The target is a PIN domain ribonuclease of the VapC toxin family, from Planctomycetia.

Target sequence: MRLLLDTNRYGDVVNRDREVIERLQVATEVWLPLVVLGEIRAGFALGSRRSKNERRLAEFLQFQGVGVLLPDEETARHYAEIAADLRRQGSPIPTNDIWIAAQALQHNLTLDTRDEHFRKVPGLKLWKA

Starting design, a 68-residue minibinder: QKLSPQEVLREQILYELFRIYVSEYLAAHGLIDDSNDDDPYADDLDAMGLSDGQIAVLEKMFYAEVVQ

Backbone model:
């Protein structure tokens, strides 16, 4: 399985969450969208363990099968379709979540998240036990 | 026998998490000083002065946390 993590799920990995560890049994790839990386690092900048946390993230990103997804023009097309659909539903979600969903759709990735917002995005693969 | 891509990914992540677990456990019990945020060896098992027997006990404790 090819996974896309949101910010909270990266935290769950570092905190040894059993559910996330179980998903590693089936994962061959783990991806972090650029906006998720920004949110993670913003959290480090506000805390008291910034250098340690940056080093741990840097090691995680160097693992075979782990990478960062950069948005491109195709991502923007997915973004526009998602944003328009959510507006027509009357169900807005945060801007970064639209970017995350757009990258998941573009790359046919399964999004691992605890956030119920993503259930509103048509065609998005969500990890469900 | 060669590890599958899934096994490589899993083992890399579990080994990092184990080192983090050990670092946090020793710091919480006053057995290492974690006050220096800039320490490049903070999660390095070799820098922690642990015996093979101590590492084996910590592995059991870690595995019980992430498997149960």
């Amino acid at each position: 399985m090819r996974l896309l993590l949101d910010t909270n799920r990266y935290g769950d990995v570092v905190n040894r969450d059993r559910e996330v560890i179980e998903r590693l049994q089936v994962a061959t790839e783990v991806w972090l969208p650029l906006v998720v990386l920004g949110e993670i690092r913003a959290g480090f900048a506000l805390g008291s363990r910034r250098s340690k946390n940056e080093r741990r993230l840097a090691e995680f990103l160097q693992f075979q099968g782990v990478g960062v997804l950069l948005p491109d023009e195709e991502t923007a097309r997915h973004y526009a379709e998602i944003a328009a659909d959510l507006r027509r539903q009357g169900s807005p979600i945060p801007t970064n979540d639209i970017w995350i969903a757009a990258q998941a759709l573009q790359h046919n990735l399964t999004l691992d998240t605890r956030d119920e917002h993503f259930r509103k995005v048509p065609g998005l693969k969500l990890w469900k036990a | 026998q060669k590890l599958s891509p899934q096994e490589v990914l899993r083992e890399q992540i579990l080994y990092e998490l184990f080192r983090i677990y050990v670092s946090e456990y020793l710091a919480a019990h006053g057995l290492i000083d974690d006050s220096n945020d800039d320490d490049p060896y903070a999660d390095d098992l070799d820098a922690m002065g642990l015996s093979d027997g101590q590492i084996a006990v910590l592995e059991k404790m870690f595995y019980a946390e992430v498997v149960q």

The site is largely helical, with a hydrophobic patch formed by target V13, V14, I21, L24, F60 and F63, and a basic stretch running through R49, K52, R55 and R56. The binder lays its first helix across the patch, follows the basic stretch with a loop, and brings its second helix up to target R16. All structures and binding changes here are computed predictions, not measurements.

## Candidate 1: D34->P

In the binder's loop, D34 forms a salt bridge with target R49. The replacement under evaluation is D34->P, and the result is predicted to bind far more loosely than the starting sequence, which remains the working design.

The candidate cannot be placed reliably on the target. Proline removes the charge and restricts the backbone, and either could unsettle the loop.

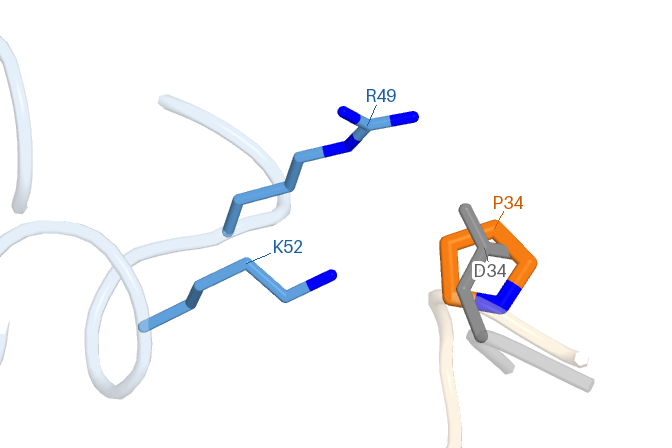
D34->P laid onto the earlier design's pose, with the old side chain gray, the new one orange, and target R49 and K52 blue. Throughout, dashed lines are the polar contacts of just the one model drawn; the text counts only contacts that most of the models share.

## Candidate 2: D43->W

Further along the loop, binder D43 pairs with target R56. Once D43->W is made, the binder is expected to hold the target far more loosely, so aspartate stays.

No dependable binding geometry emerges. The likely trouble is that a bulky, neutral indole cannot replace a carboxylate as the arginine's counter-charge.

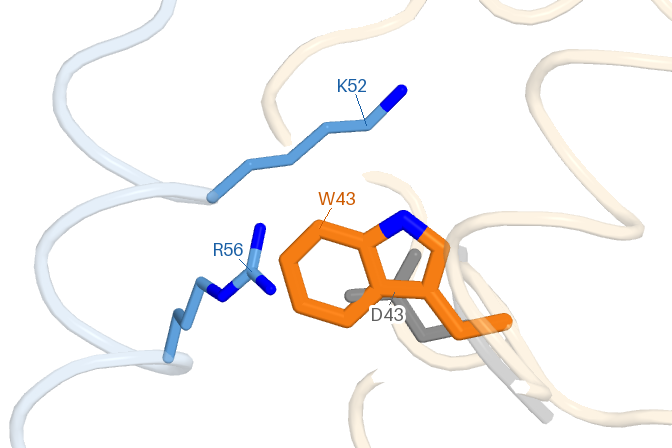
D43->W with target K52 and R56.

## Candidate 3: D38->N

Binder D38, also in the loop, hydrogen-bonds to target S51. For D38->N, predicted binding is about steady, and the working design is unchanged.

Asparagine keeps the bond to S51. This suggests that the hydrogen bond matters more here than the formal charge.

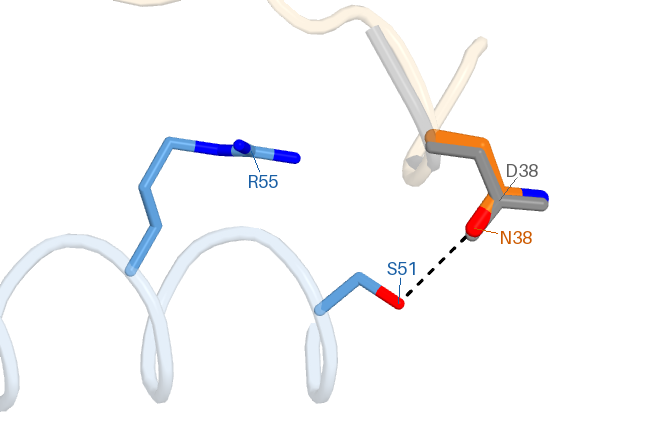
D38->N with target S51 and R55.

## Candidate 4: E24->I

From the binder's first helix, E24 makes salt bridges to target R16 and R56. Here it is E24->I that is tested, giving a far weaker binder in the prediction, and it is set aside.

The candidate's position on the target is uncertain. Isoleucine offers nothing to offset the arginines' charge, which probably accounts for the loss.

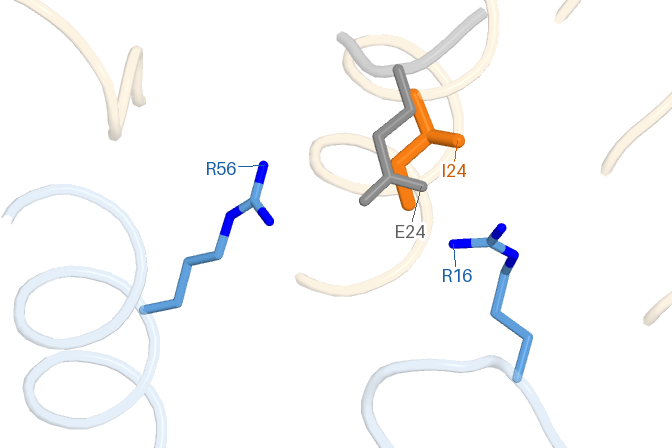
E24->I laid onto the earlier design's pose, with target R16 and R56.

## Candidate 5: H29->R

Binder H29 sits late in the first helix and has no consistent contact with the target. With H29->R in place, the binder is predicted to bind more tightly, and this becomes the working design.

The arginine finds no regular partner either, so the contacts do not explain the gain. An effect on helix stability or on the binder's overall charge is possible.

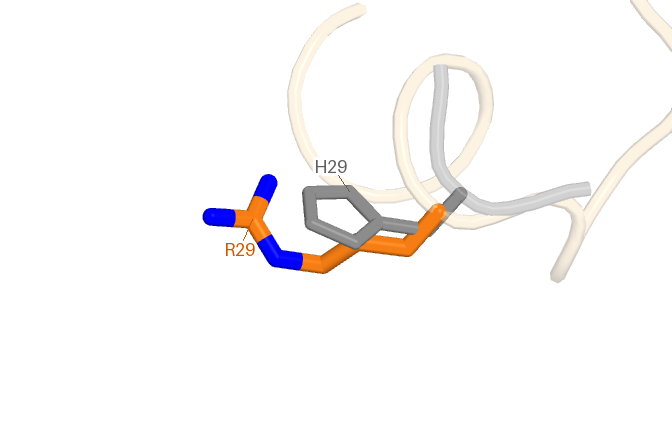
H29->R, with no target residue near enough to be drawn.

## Candidate 6: Y21->K

Y21, on the binder's first helix, rests against target R16. For Y21->K, computed binding is much lower, and tyrosine is retained.

The complex no longer has a well-defined arrangement. An aromatic ring is a good surface for a guanidinium group, whereas lysine presumably gives up that packing and adds repulsion.

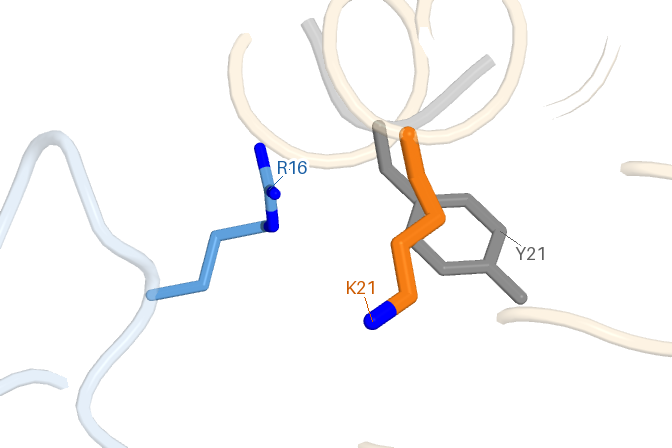
Y21->K with target R16.

## Candidate 7: D44->N

Binder D44 is a loop residue without a lasting target contact. The test is D44->N, and the modelled binder is about as tight as the working design, which keeps its aspartate.

Asparagine also stays out of the interface. The charge at this position seems dispensable, as one might expect of an unpaired acid.

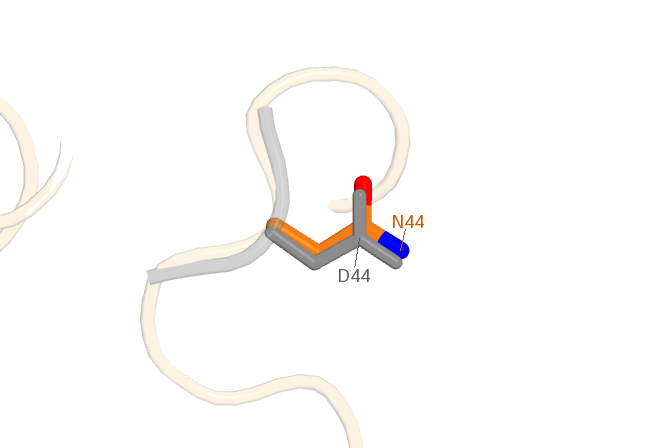
D44->N, with no target residue close enough to show.

## Candidate 8: I13->W

I13 points from the binder's first helix into the hydrophobic patch, against target L24, F60 and F63. Once I13->W is introduced, predicted binding becomes far looser, and the replacement is dropped.

Tryptophan keeps those partners and also reaches target V13 and V20. However, binder Q6 shifts its packing from target Q25 and V26 to T28, and binder L9 loses target G65. The larger ring probably fits only by displacing the start of the helix, so extra contacts need not mean a better fit.

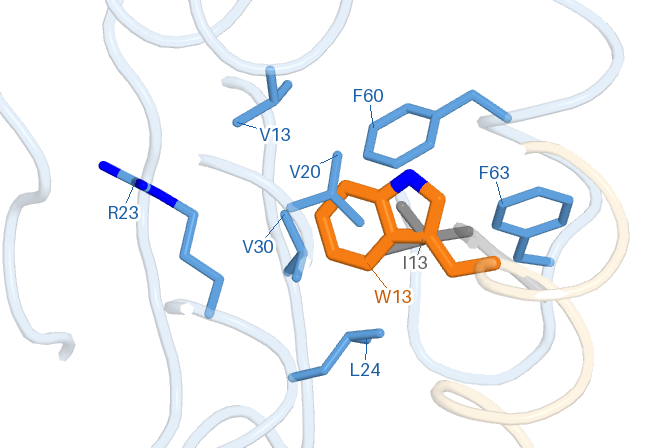
I13->W among target V13, V20, L24, F60 and F63.

## Candidate 9: I20->Y

Binder I20, in the first helix, lies against target R56. For I20->Y, predicted affinity falls sharply, so isoleucine stays.

Tyrosine touches target K52 and R56 and hydrogen-bonds to E59, while binder D43 gains a salt bridge to K52. Meanwhile binder L9, E16 and L17 lose their packing with target G65, E59 and V14, respectively. The ring may disturb the seating of the helix by more than the new polar contacts repay.

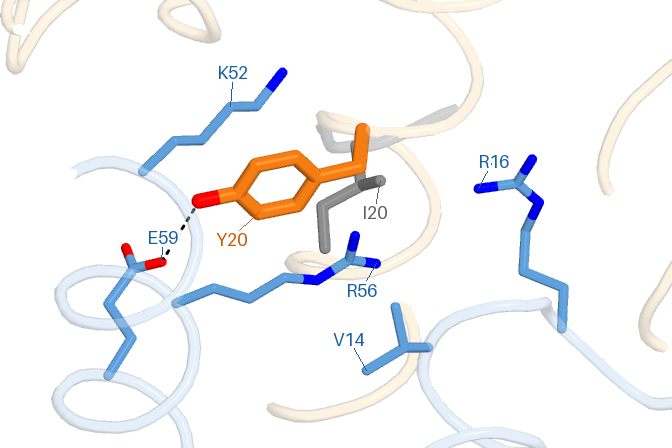
I20->Y with target V14, R16, K52, R56 and E59.

## Candidate 10: Q68->G

Q68, the binder's C-terminal residue, only grazes target R18. This candidate carries Q68->G and is predicted to bind about as tightly as the working design, so it is not taken forward.

Glycine brushes R18 just as lightly, and binder L17 loses its contact with target I21. The terminal side chain appears to contribute little.

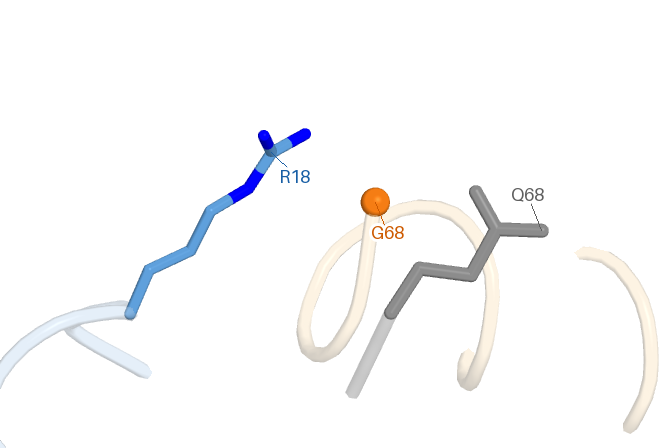
Q68->G with target R18.

## Candidate 11: L17->I

Midway along the binder's first helix, L17 nestles among target V13, V14, R16 and I21. After L17->I, the binder is expected to bind much as before, and leucine is kept.

Isoleucine holds on to all but V14, and binder D37 loses its hydrogen bond to the backbone of target R50. An aliphatic side chain of the same size apparently serves despite its different branching.

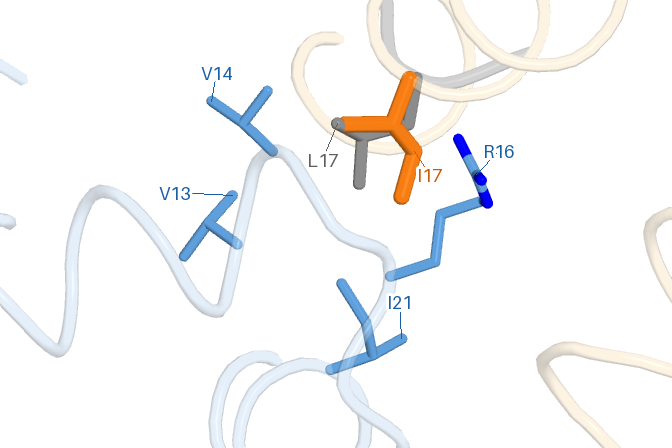
L17->I with target V13, V14, R16 and I21.

## Candidate 12: D34->E

Back in the loop, binder D34 is still paired with target R49. For D34->E, computed binding holds roughly level, leaving the working design as it is.

The longer glutamate forms its salt bridge with target K52 instead. Taken with the proline result, this suggests that an acid here can use either basic partner, though it does not tell us whether proline's cost comes from charge or from backbone geometry.

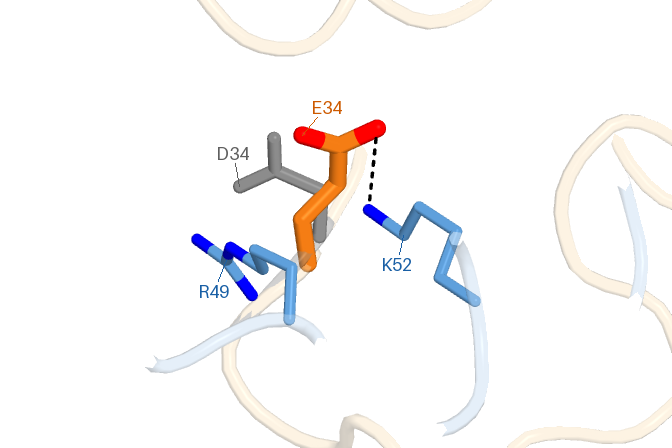
D34->E with target R49 and K52.

## Candidate 13: V66->R

In the working design, V66 on the second helix sits against target R16 and I21. The replacement is V66->R, and the resulting binder is predicted to be far looser, so valine remains.

There is no trustworthy placement from which to read new contacts. A long cationic side chain is probably unwelcome beside both a target arginine and a hydrophobic surface, much as lysine seems to be at binder position 21.

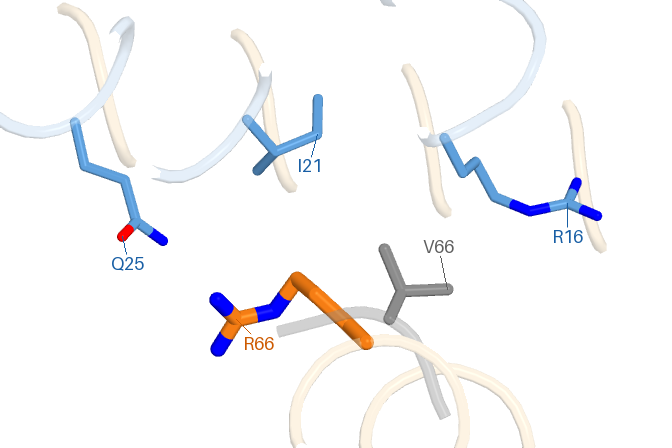
V66->R with target R16, I21 and Q25.

## Candidate 14: E16->F

Binder E16, on the first helix, touches target E59 and F63, with its carboxylate near that of E59. Once E16->F is made, the modelled binder holds the target more tightly, and the replacement joins H29->R in the working design.

Phenylalanine contacts target R56, E59, F60 and F63, although binder L9 loses target G65. The gain plausibly comes from removing a like-charge pair while extending the packing on the aromatic part of the patch. This candidate cannot separate the two effects.

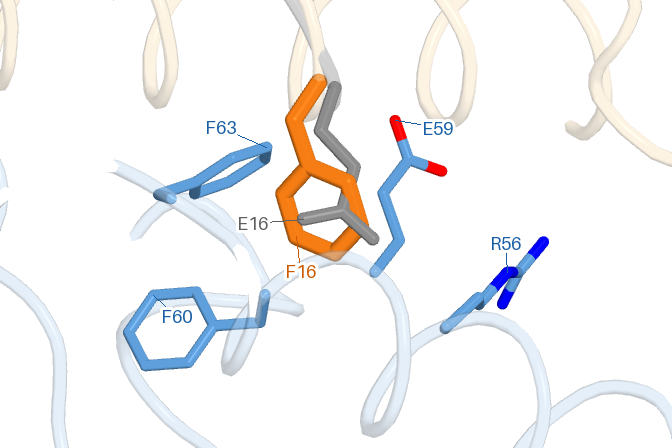
E16->F with target R56, E59, F60 and F63.

## Candidate 15: L9->T

Early in the binder's first helix, L9 covers target A27, T28 and E29. For L9->T, predicted binding is far lower, and the candidate is discarded.

Threonine gives up that packing for a hydrogen bond to the backbone of target Q64, and binder Q6 loses its bond to the backbone of target Q25. Binder F62 gains packing on target R16, and binder E65 a salt bridge to it. These additions seem unable to replace leucine's nonpolar reach.

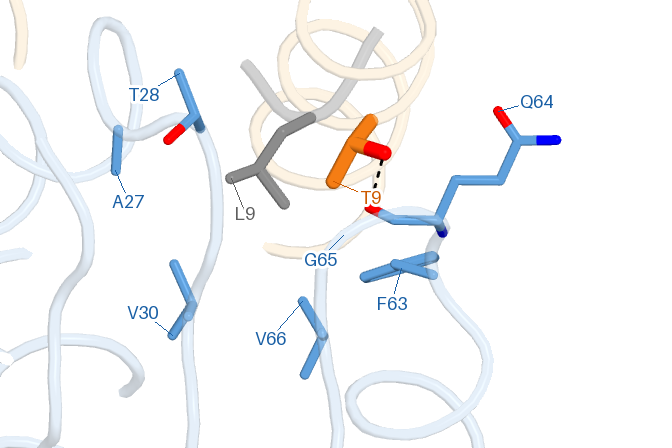
L9->T with target A27, T28, F63, Q64 and G65.

## Candidate 16: I20->F

Binder I20 still leans on target R56, now with phenylalanine a helical turn away at position 16. It is I20->F that is evaluated, and the result is a looser predicted binder than the working design, which stands.

The new ring touches target V14 and R56. Binder F62 and E65 again pick up target R16, but binder D37 loses its bond to the backbone of target R50. Both aromatics tried here fare worse than isoleucine, so ring size or shape is a likelier problem than tyrosine's hydroxyl alone.

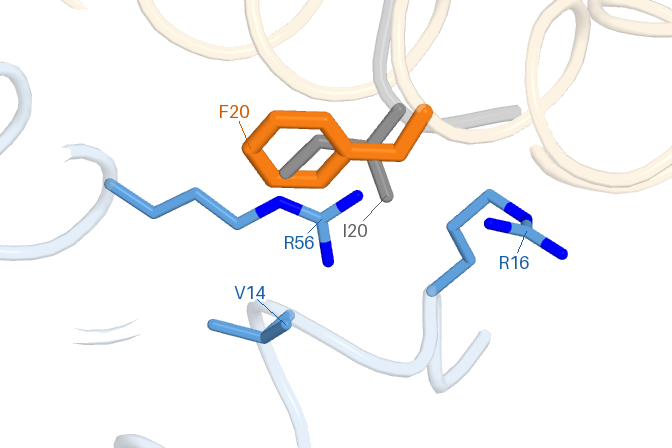
I20->F with target V14, R16 and R56.

## The final design

The best design is candidate 14, carrying H29->R and E16->F. It is predicted to bind far better than the start, and its interface is modelled with confidence.

Final sequence: QKLSPQEVLREQILYFLFRIYVSEYLAARGLIDDSNDDDPYADDLDAMGLSDGQIAVLEKMFYAEVVQ

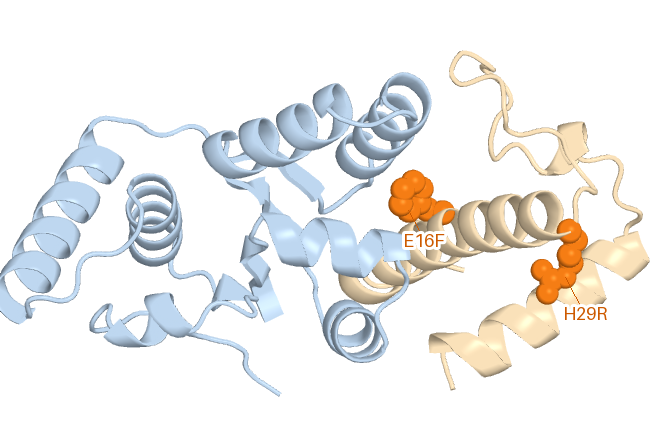
The whole final complex, with the target pale blue, the binder pale orange, and the side chains that differ from the start as orange spheres.

## What the target wants

The predictions favor a first helix with a closely fitted nonpolar face: leucine at binder position 9, isoleucine at 13 and 20, and leucine or isoleucine at 17. Position 16, facing target E59, F60 and F63, does better with phenylalanine than with glutamate. That preference for a ring is local, since tryptophan at 13 and tyrosine or phenylalanine at 20 all lower predicted binding, as does a small polar residue at 9.

Around this core, the predictions favor acids that face the target's basic residues: binder E24 against R16, D43 against R56, and either acid at 34 against R49 or K52. Binder D37 hydrogen-bonds to the target backbone from R50 to K52, though no replacement tests it. Charge appears optional at binder positions 38 and 44, as does the side chain at 68.

Near target R16, the predictions favor keeping binder Y21 and V66 and avoiding positive charge. Away from the interface, they favor arginine over histidine at binder position 29, for reasons the contacts leave open.